How do you grip a protein surface where exposed aromatic rings lie among charged side chains and open stretches of backbone? A binder has to cover the greasy parts without stranding the polar ones. That is the problem at this site on a BrnT family toxin from Hyphomicrobiales, and our binder is a nanobody. Every structure and outcome here comes from a computer prediction, with nothing measured at the bench.

The target sequence: MQHKYTWDEPKRVSNIEKHGIDFQDAVEVFSDPDALSFRSSAEHNEDRYLTIGRCNGRVITVVFTWRDEAIRLISARAARKEERQRYGP

The starting nanobody: QVQLQESGGGLVQAGGSLRLSCKASGITVRGAPNTWYRQAPGKERELVALILQNDFKDTVDSVKGRFTISRDNVQNTVYLEMNNLKPEDTAVYYCNALIFRSGASYWGQGTQVTVSS

The predicted pose of the binder on its target:
Amino acid sequence: MQHKYTWDEPKRVSNIEKHGIDFQDAVEVFSDPDALSFRSSAEHNEDRYLTIGRCNGRVITVVFTWRDEAIRLISARAARKEERQRYGP
Amino acid sequence: QVQLQESGGGLVQAGGSLRLSCKASGITVRGAPNTWYRQAPGKERELVALILQNDFKDTVDSVKGRFTISRDNVQNTVYLEMNNLKPEDTAVYYCNALIFRSGASYWGQGTQVTVSS
């Protein structure tokens, strides 16, 4: 296993268009020791997780799953006000 | 150079307990997601437990209530406490330290757990 982060490439492109965030940059949240993580709502056959963390000096929210021995990114967006308040300064 | 060293495996009777340790060097366990995987002979390696930066923890259904992942940031060590062990838990257990800017992950060499009936 050489890559620990994966994603659907069309989704990576659309995420840049919609949110201005590239998955390649968004993975920085997983190196943020102050990140907050939660279980997200999920279908029966795959759990999803949510991490609120810092990326390029801003607080973002990344939705992901654990798949094929990797973190598979599903979406990345700017953190909402409540999520920023939970994260802190 | 990142290194992970598993220890604490062995032979145990069904119903018994073991605590696995994963000592890390060259990386801080606090700053990264950490996982335990296991691989039984002839099977694919499977996720067992994960721990994220804020100590959020999850385990797979087959071990829920029996296994607990934790970490000690002072000792830079990740643990897997296994209780009420069953023969189907027999496997080589690997710790994995996920994450770095490069997208690489790091694996230990594994520790054998054998549960006899």
């Amino acid at each position: 296993m050489q890559h620990k982060y994966t994603w659907d490439e069309p989704k990576r492109v659309s995420n840049i268009e919609k949110h201005g965030i590239d998955f390649q940059d968004a993975v920085e949240v997983f190196s943020d020791p102050d990140a907050l993580s939660f279980r997200s709502s999920a279908e029966h056959n795959e759990d999803r997780y949510l991490t609120i963390g810092r990326c390029n000096g801003r607080v973002i929210t990344v939705v992901f799953t654990w798949r094929d021995e990797a973190i598979r990114l599903i979406s990345a967006r700017a953190a909402r006000k409540e999520e920023r308040q939970r994260y802190g300064p | 150079q990142v290194q992970l060293q598993e220890s604490g495996g062995g032979l145990v009777q069904a119903g018994g307990s073991l605590r696995l340790s994963c000592k890390a060097s060259g990386i801080t366990v606090r700053g990264a997601p950490n996982t335990w995987y296991r691989q039984a002979p002839g099977k694919e390696r499977e996720l067992v437990a994960l721990i994220l930066q804020n100590d959020f923890k999850d385990t797979v259904d087959s071990v829920k209530g029996r296994f607990t992942i934790s970490r000690d940031n002072v000792q830079n060590t990740v643990y897997l406490e296994m209780n009420n062990l069953k023969p189907e838990d027999t496997a080589v257990y690997y710790c994995n330290a996920l994450i770095f800017r490069s997208g690489a992950s790091y694996w230990g060499q594994g520790t054998q757990v054998t549960v006899s009936s």

Numbering runs sequentially along each chain, not by an antibody scheme. A script picks the mutations, and we compare each candidate with the baseline, the best design so far.

We begin with G31R/L98E. The nanobody's Gly31, in CDR1, grazes target Phe30, Ser31 and Pro33, while Leu98, in CDR3, rests against target Lys4 and Ile71. The candidate ranks far lower, and no reliable bound arrangement emerges. Arginine may crowd the site, or glutamate may resent its partly nonpolar surroundings; we cannot separate the two.

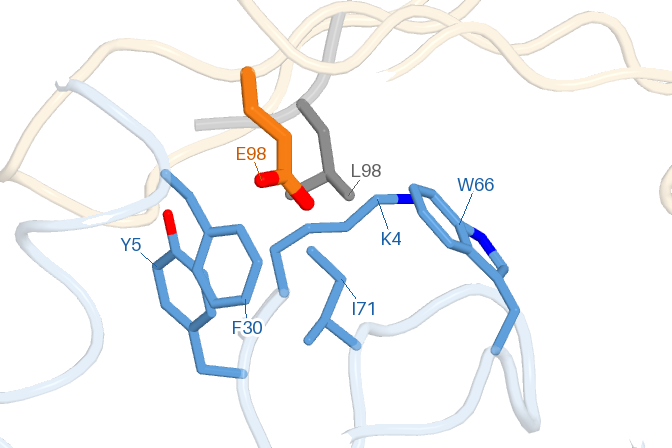
L98E, overlaid on the baseline's pose near target Lys4 and Ile71, with the old side chain gray, the new one orange and target residues blue. Here and below, any dashes link polar atoms that lie close in one sampled model; a bond that most other predictions lack is treated as absent in the text.

Next is P33V, in CDR1, where the proline lies against target Phe30 and Trp66. This ranks higher and becomes the baseline. Valine keeps only the Trp66 contact. Nearby, the nanobody's Asn54 gains a hydrogen bond to the backbone of target Ala35, though its Arg30 loses a salt bridge to target Asp34. Perhaps a branched hydrophobic residue, free of proline's ring, lets the loops settle better.

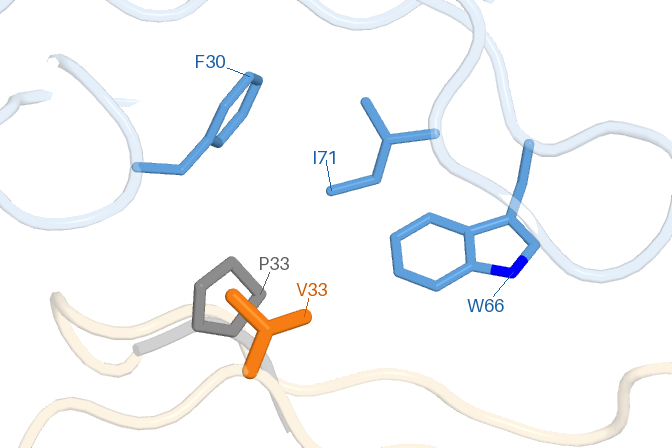
P33V beside target Phe30, Trp66 and Ile71.

Now take L50I/A104L. Leu50, in CDR2, touches target Tyr49 and Trp66, and Ala104, in CDR3, just brushes target Lys4. The ranking falls a long way. Ile50 holds Trp66 but loses Tyr49, and Leu104 finds no lasting partner. Branching closer to the backbone may spoil the fit at 50, although either mutation could be responsible.

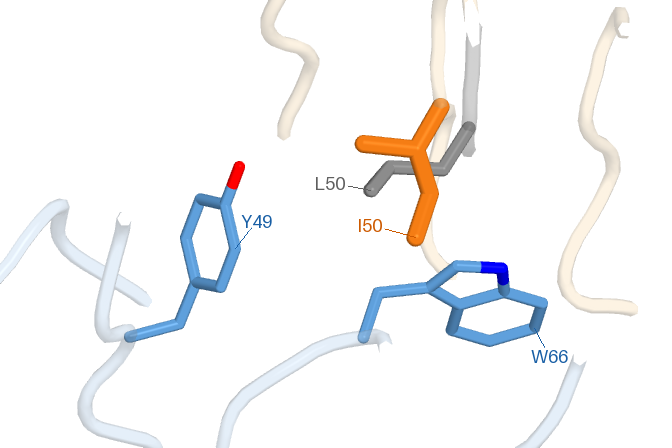
L50I with target Tyr49 and Trp66.

In V33I/G103D, we change the valine on target Trp66 and a CDR3 glycine that skims target Gln2 and Lys4. The pair ranks higher, so both mutations carry forward. Ile33 reaches Phe30 as well as Trp66, while Asp103 hardly meets Lys4. An extra carbon filling space between aromatic rings is an appealing explanation, but the aspartate may contribute too.

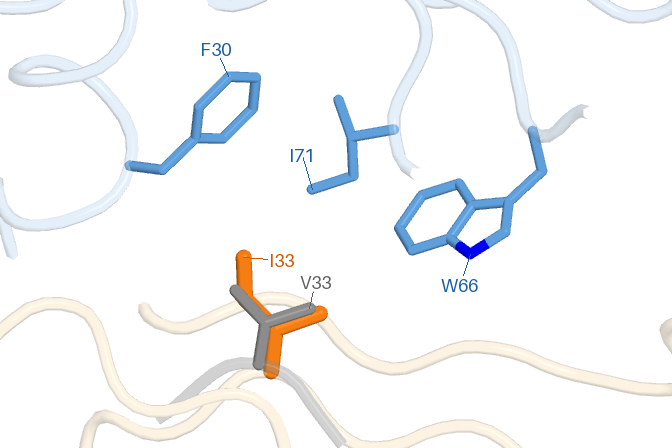
V33I near target Phe30, Trp66 and Ile71.

L50E/L98K puts charges in place of two leucines, one on target Tyr49 and Trp66, the other on target Lys4. This candidate lands far below the baseline, without a trustworthy pose. Plausibly, glutamate pays to shed water beside the rings, or the new lysine repels Lys4.

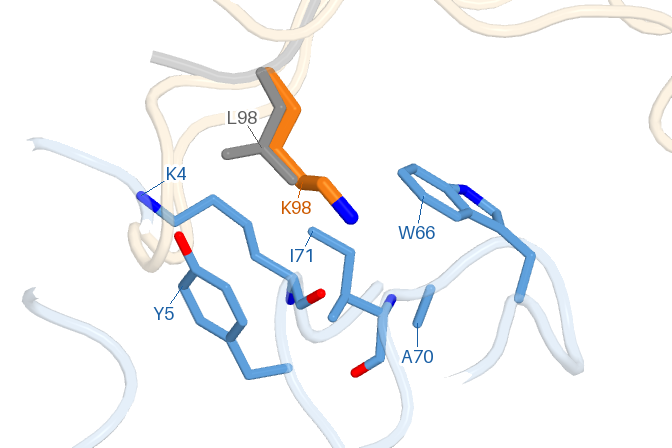
L98K, superimposed on the baseline's pose near target Lys4, Trp66 and Ile71.

Consider Q53L. This CDR2 glutamine hydrogen-bonds to the backbone of target Val29 and Asp32 and leans on Phe30 and Asp32. With leucine, the design ranks lower. The new side chain touches target Ser31 and Pro33 but cannot make those hydrogen bonds, which may be part of the cost.

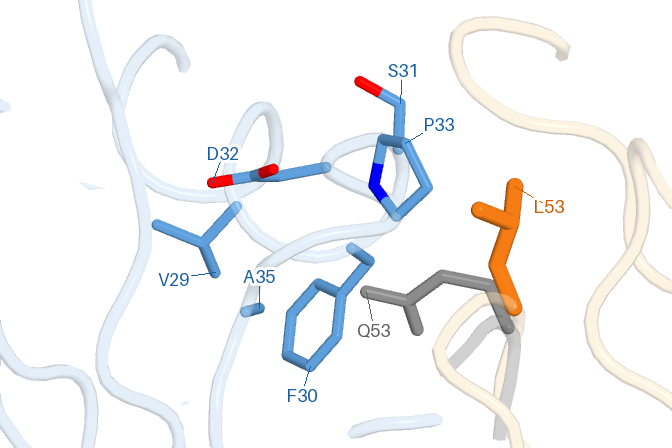
Q53L along the target stretch from Val29 to Ala35.

Q53I/F100V replaces that same glutamine along with Phe100, a CDR3 residue lying on target Val27, Glu28 and Ser31. The ranking holds about level, and we keep the baseline. Ile53 touches target Pro33. Val100 sits on target Phe30 and Ser31, and its backbone hydrogen-bonds to Tyr5. So the glutamine's bonds can be spared in this setting, possibly because new contacts compensate.

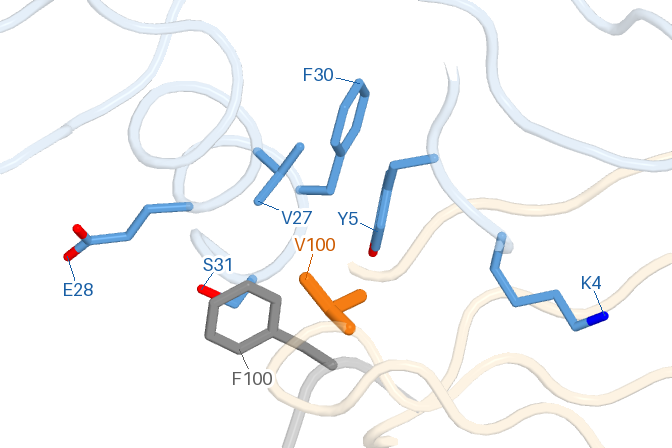
F100V among target Tyr5, Val27, Glu28, Phe30 and Ser31.

What about A104E, at the alanine that brushes target Lys4? It ranks about the same and is not kept. The glutamate only grazes target Met1 and Lys4, while the nanobody's Asp103 picks up a hydrogen bond to target His3. No salt bridge forms, perhaps because the side chain remains largely in water.

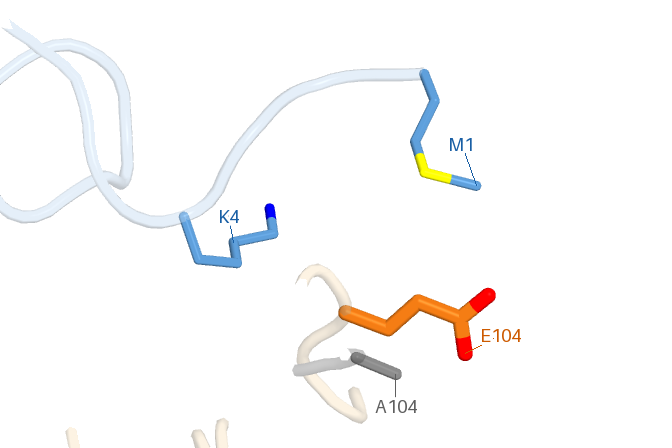
A104E near target Met1 and Lys4.

L52Y/D58A alters two CDR2 residues. Leu52 lies on target Trp66. Asp58 forms a salt bridge with target Arg39, and both hydrogen-bonds to and rests against Tyr49, despite the like charge of target Asp47 nearby. The result ranks much lower, and the prediction settles on no convincing complex. Tyrosine may be too bulky, and alanine can make neither polar link.

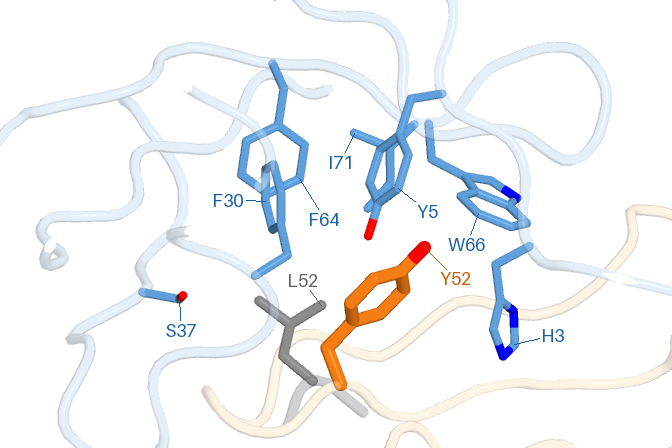
L52Y with target Phe30, Ser37, Phe64 and Trp66.

We turn to F56W/S102E. Phe56, in CDR2, covers target Ser37, Phe38, Arg39 and Tyr49, and Ser102, in CDR3, makes a backbone hydrogen bond with target Lys4. This one also ranks far lower. Tryptophan keeps the phenylalanine's partners and adds a hydrogen bond to the Ser37 backbone, but the nanobody's Leu52 comes off target Trp66, and Glu102 scarcely reaches Lys4. The larger ring may displace its neighbors.

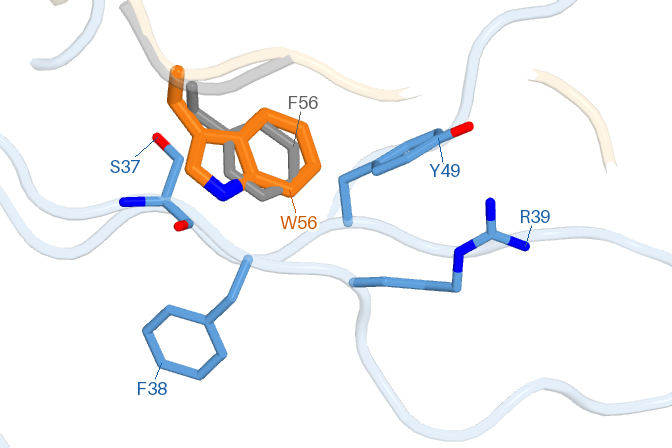
F56W against target Ser37, Phe38, Arg39 and Tyr49.

D58T changes only the aspartate that links to target Arg39 and Tyr49. Down goes the ranking, steeply. Threonine still touches Tyr49, but the salt bridge and hydrogen bond are gone. The nanobody's Leu50 also loses target Tyr49, and Leu52 loses Trp66. I infer that the carboxylate helps position the surrounding hydrophobic contacts.

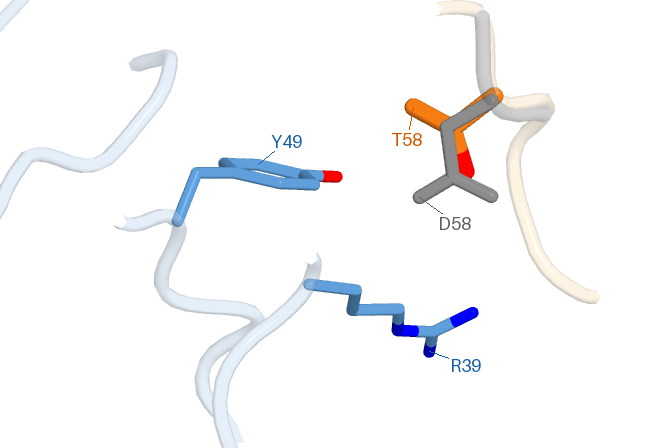
D58T beside target Arg39 and Tyr49.

F56W/S105P pairs the tryptophan mutation, at the ring covering target Ser37 to Arg39 and Tyr49, with a change to a CDR3 serine that skims target Lys4. It ranks far beneath the baseline. Pro105 meets target Gln2, and the nanobody's Leu98 gains Trp66. Trp56 again bonds to the Ser37 backbone, but Leu52 again leaves Trp66, and Asp58 loses its hydrogen bond to Tyr49. The repetition casts suspicion on tryptophan, though we never see it alone.

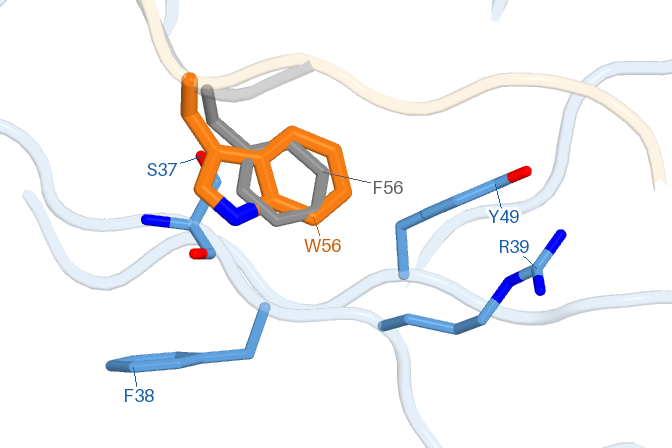
F56W with target Ser37, Phe38, Arg39 and Tyr49.

Then comes N54R/S102P. Asn54, in CDR2, hydrogen-bonds to target Ser37 and the backbone of Ala35, while Ser102 has its backbone bond to target Lys4. The candidate ranks lower. Arg54 shifts to target Asp34 and Leu36, bonding to the Asp34 backbone, the nanobody's Gln53 rearranges, and Pro102 has no stable contact. Arginine may be too long for asparagine's close-range bonds, or proline may distort CDR3.

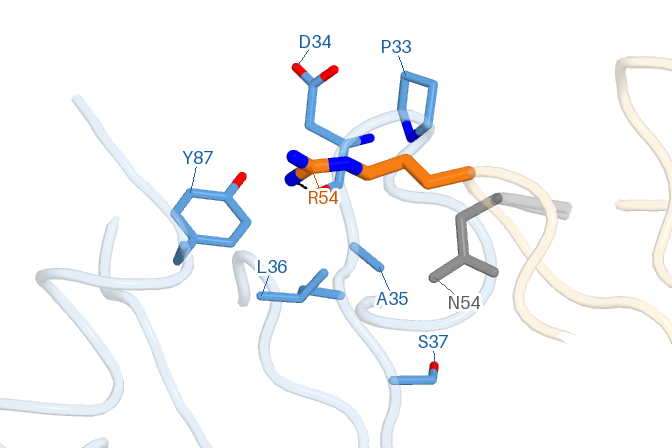
N54R along target Pro33 to Ser37.

L52Q/D58E revisits the leucine on target Trp66 and the aspartate on target Arg39 and Tyr49. We get a far lower ranking and no dependable pose. Glutamate preserves the charge, so either its extra length matters, or polar glutamine suits Trp66 poorly, or both.

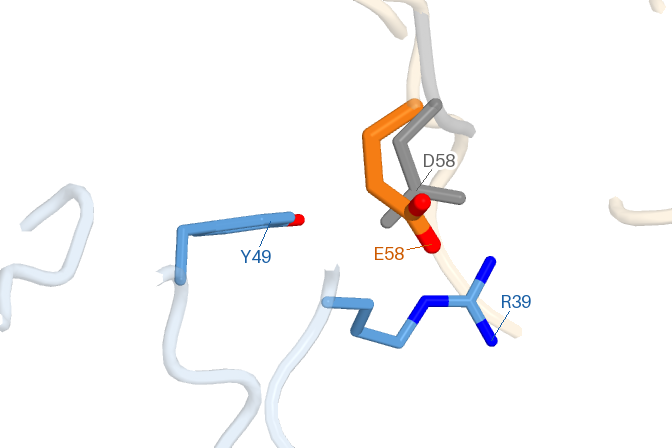
D58E, overlaid on the baseline's pose beside target Arg39 and Tyr49.

L52V shortens that leucine on target Trp66, with nothing else changed. It too ranks far lower. Valine loses Trp66 and only grazes target Ser37, and the nanobody's Asn54 gives up its hydrogen bond to Ser37. Being hydrophobic is apparently not enough here; the side chain also needs the right reach and shape.

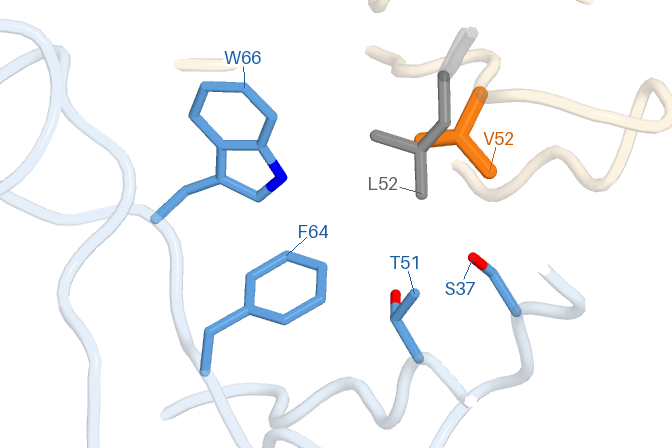
L52V near target Ser37, Thr51, Phe64 and Trp66.

S102T adds a methyl group to the serine whose backbone bonds to target Lys4. The ranking barely moves, and the baseline stays. Threonine makes no consistent target contact, which suggests that this hydrogen bond contributes little.

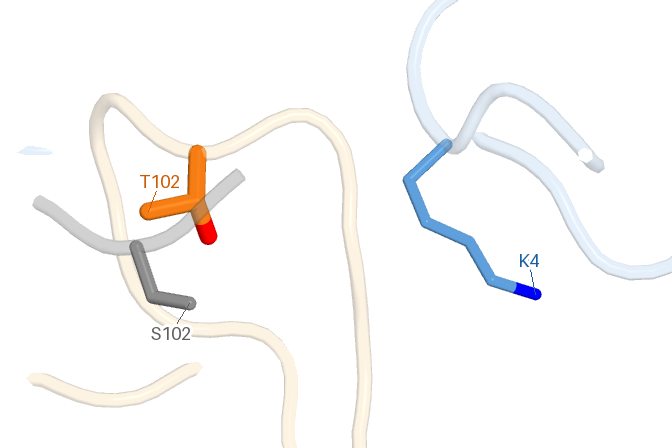
S102T near target Lys4.

Here is F100V by itself, replacing the ring on target Val27, Glu28 and Ser31. It ranks roughly level with the baseline and is set aside. Valine contacts target Phe30 and Ser31, and the backbone of the nanobody's Asp103 bonds to that of target Lys4. One set of contacts seems to substitute for another.

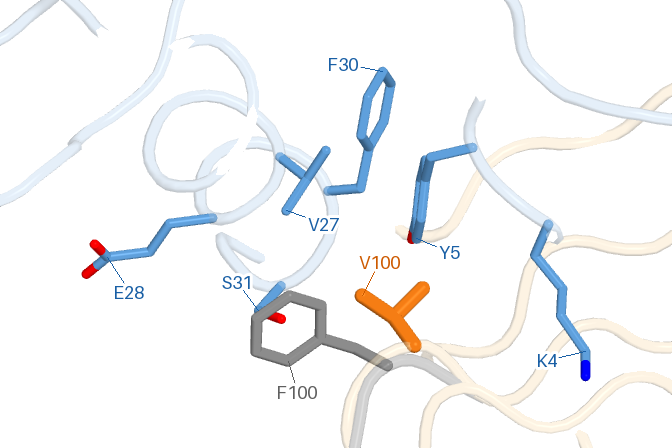
F100V with target Val27, Glu28, Phe30 and Ser31.

D58F/I99L replaces the aspartate paired with target Arg39 and Tyr49, plus a CDR3 isoleucine whose backbone hydrogen-bonds to target Lys4. This ranks much lower, with no credible bound structure. Phenylalanine cannot supply the aspartate's polar links, and D58T makes that a likely cause, without clearing I99L.

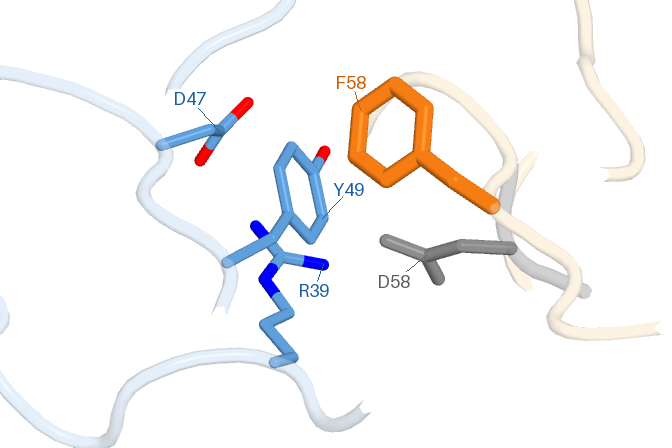
D58F among target Arg39, Asp47 and Tyr49.

F100P/A104Y changes the phenylalanine on target Val27, Glu28 and Ser31 and the alanine brushing target Lys4. The candidate ranks higher and takes over as the baseline. Pro100 nestles against target Phe30 and Ser31, with a backbone hydrogen bond to Tyr5, and the nanobody's Arg101 gains Ser31. Tyr104 hardly touches Lys4. Valine made similar contacts at 100 without a gain, so contacts alone do not explain this. Proline may stiffen the loop, but the credit belongs to the pair.

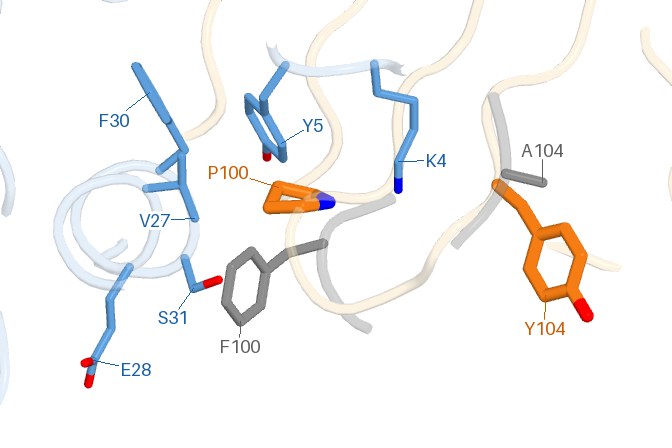
F100P and A104Y near target Lys4, Tyr5, Phe30 and Ser31.

That candidate is our best overall. It carries P33I/F100P/G103D/A104Y, ranks far higher than the starting design, and has a confidently predicted interface.

The final nanobody: QVQLQESGGGLVQAGGSLRLSCKASGITVRGAINTWYRQAPGKERELVALILQNDFKDTVDSVKGRFTISRDNVQNTVYLEMNNLKPEDTAVYYCNALIPRSDYSYWGQGTQVTVSS

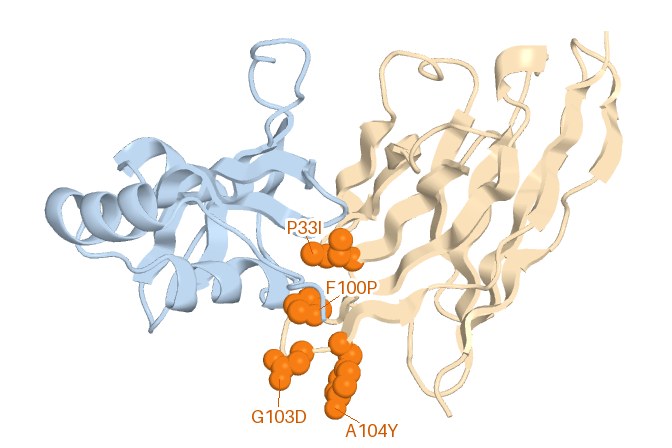
The final complex, with the target pale blue, the nanobody pale orange and side chains that differ from the start as orange spheres.

So what does this target want? The predictions favor closely fitted hydrophobic side chains around its Trp66: isoleucine at nanobody position 33, also reaching target Phe30, leucine at 52, and leucine at 50, also reaching target Tyr49. Beside these, they favor phenylalanine at 56 and aspartate at 58, paired with target Arg39 and Tyr49. Nanobody Gln53 and Asn54 supply hydrogen bonds to the target's backbone, although the glutamine is not indispensable. Framework Arg45 forms a salt bridge with target Glu69, but its importance is untested.

In CDR3, the predictions favor keeping Leu98 against target Lys4 and placing Pro100 by target Phe30 and Ser31, in the company of Asp103 and Tyr104. Positions 102 and 104 tolerate some change. They argue against shortening Leu52 or removing the charge at 58 and, on the weaker evidence of paired mutations, against tryptophan at 56 or charges at 50 and 98.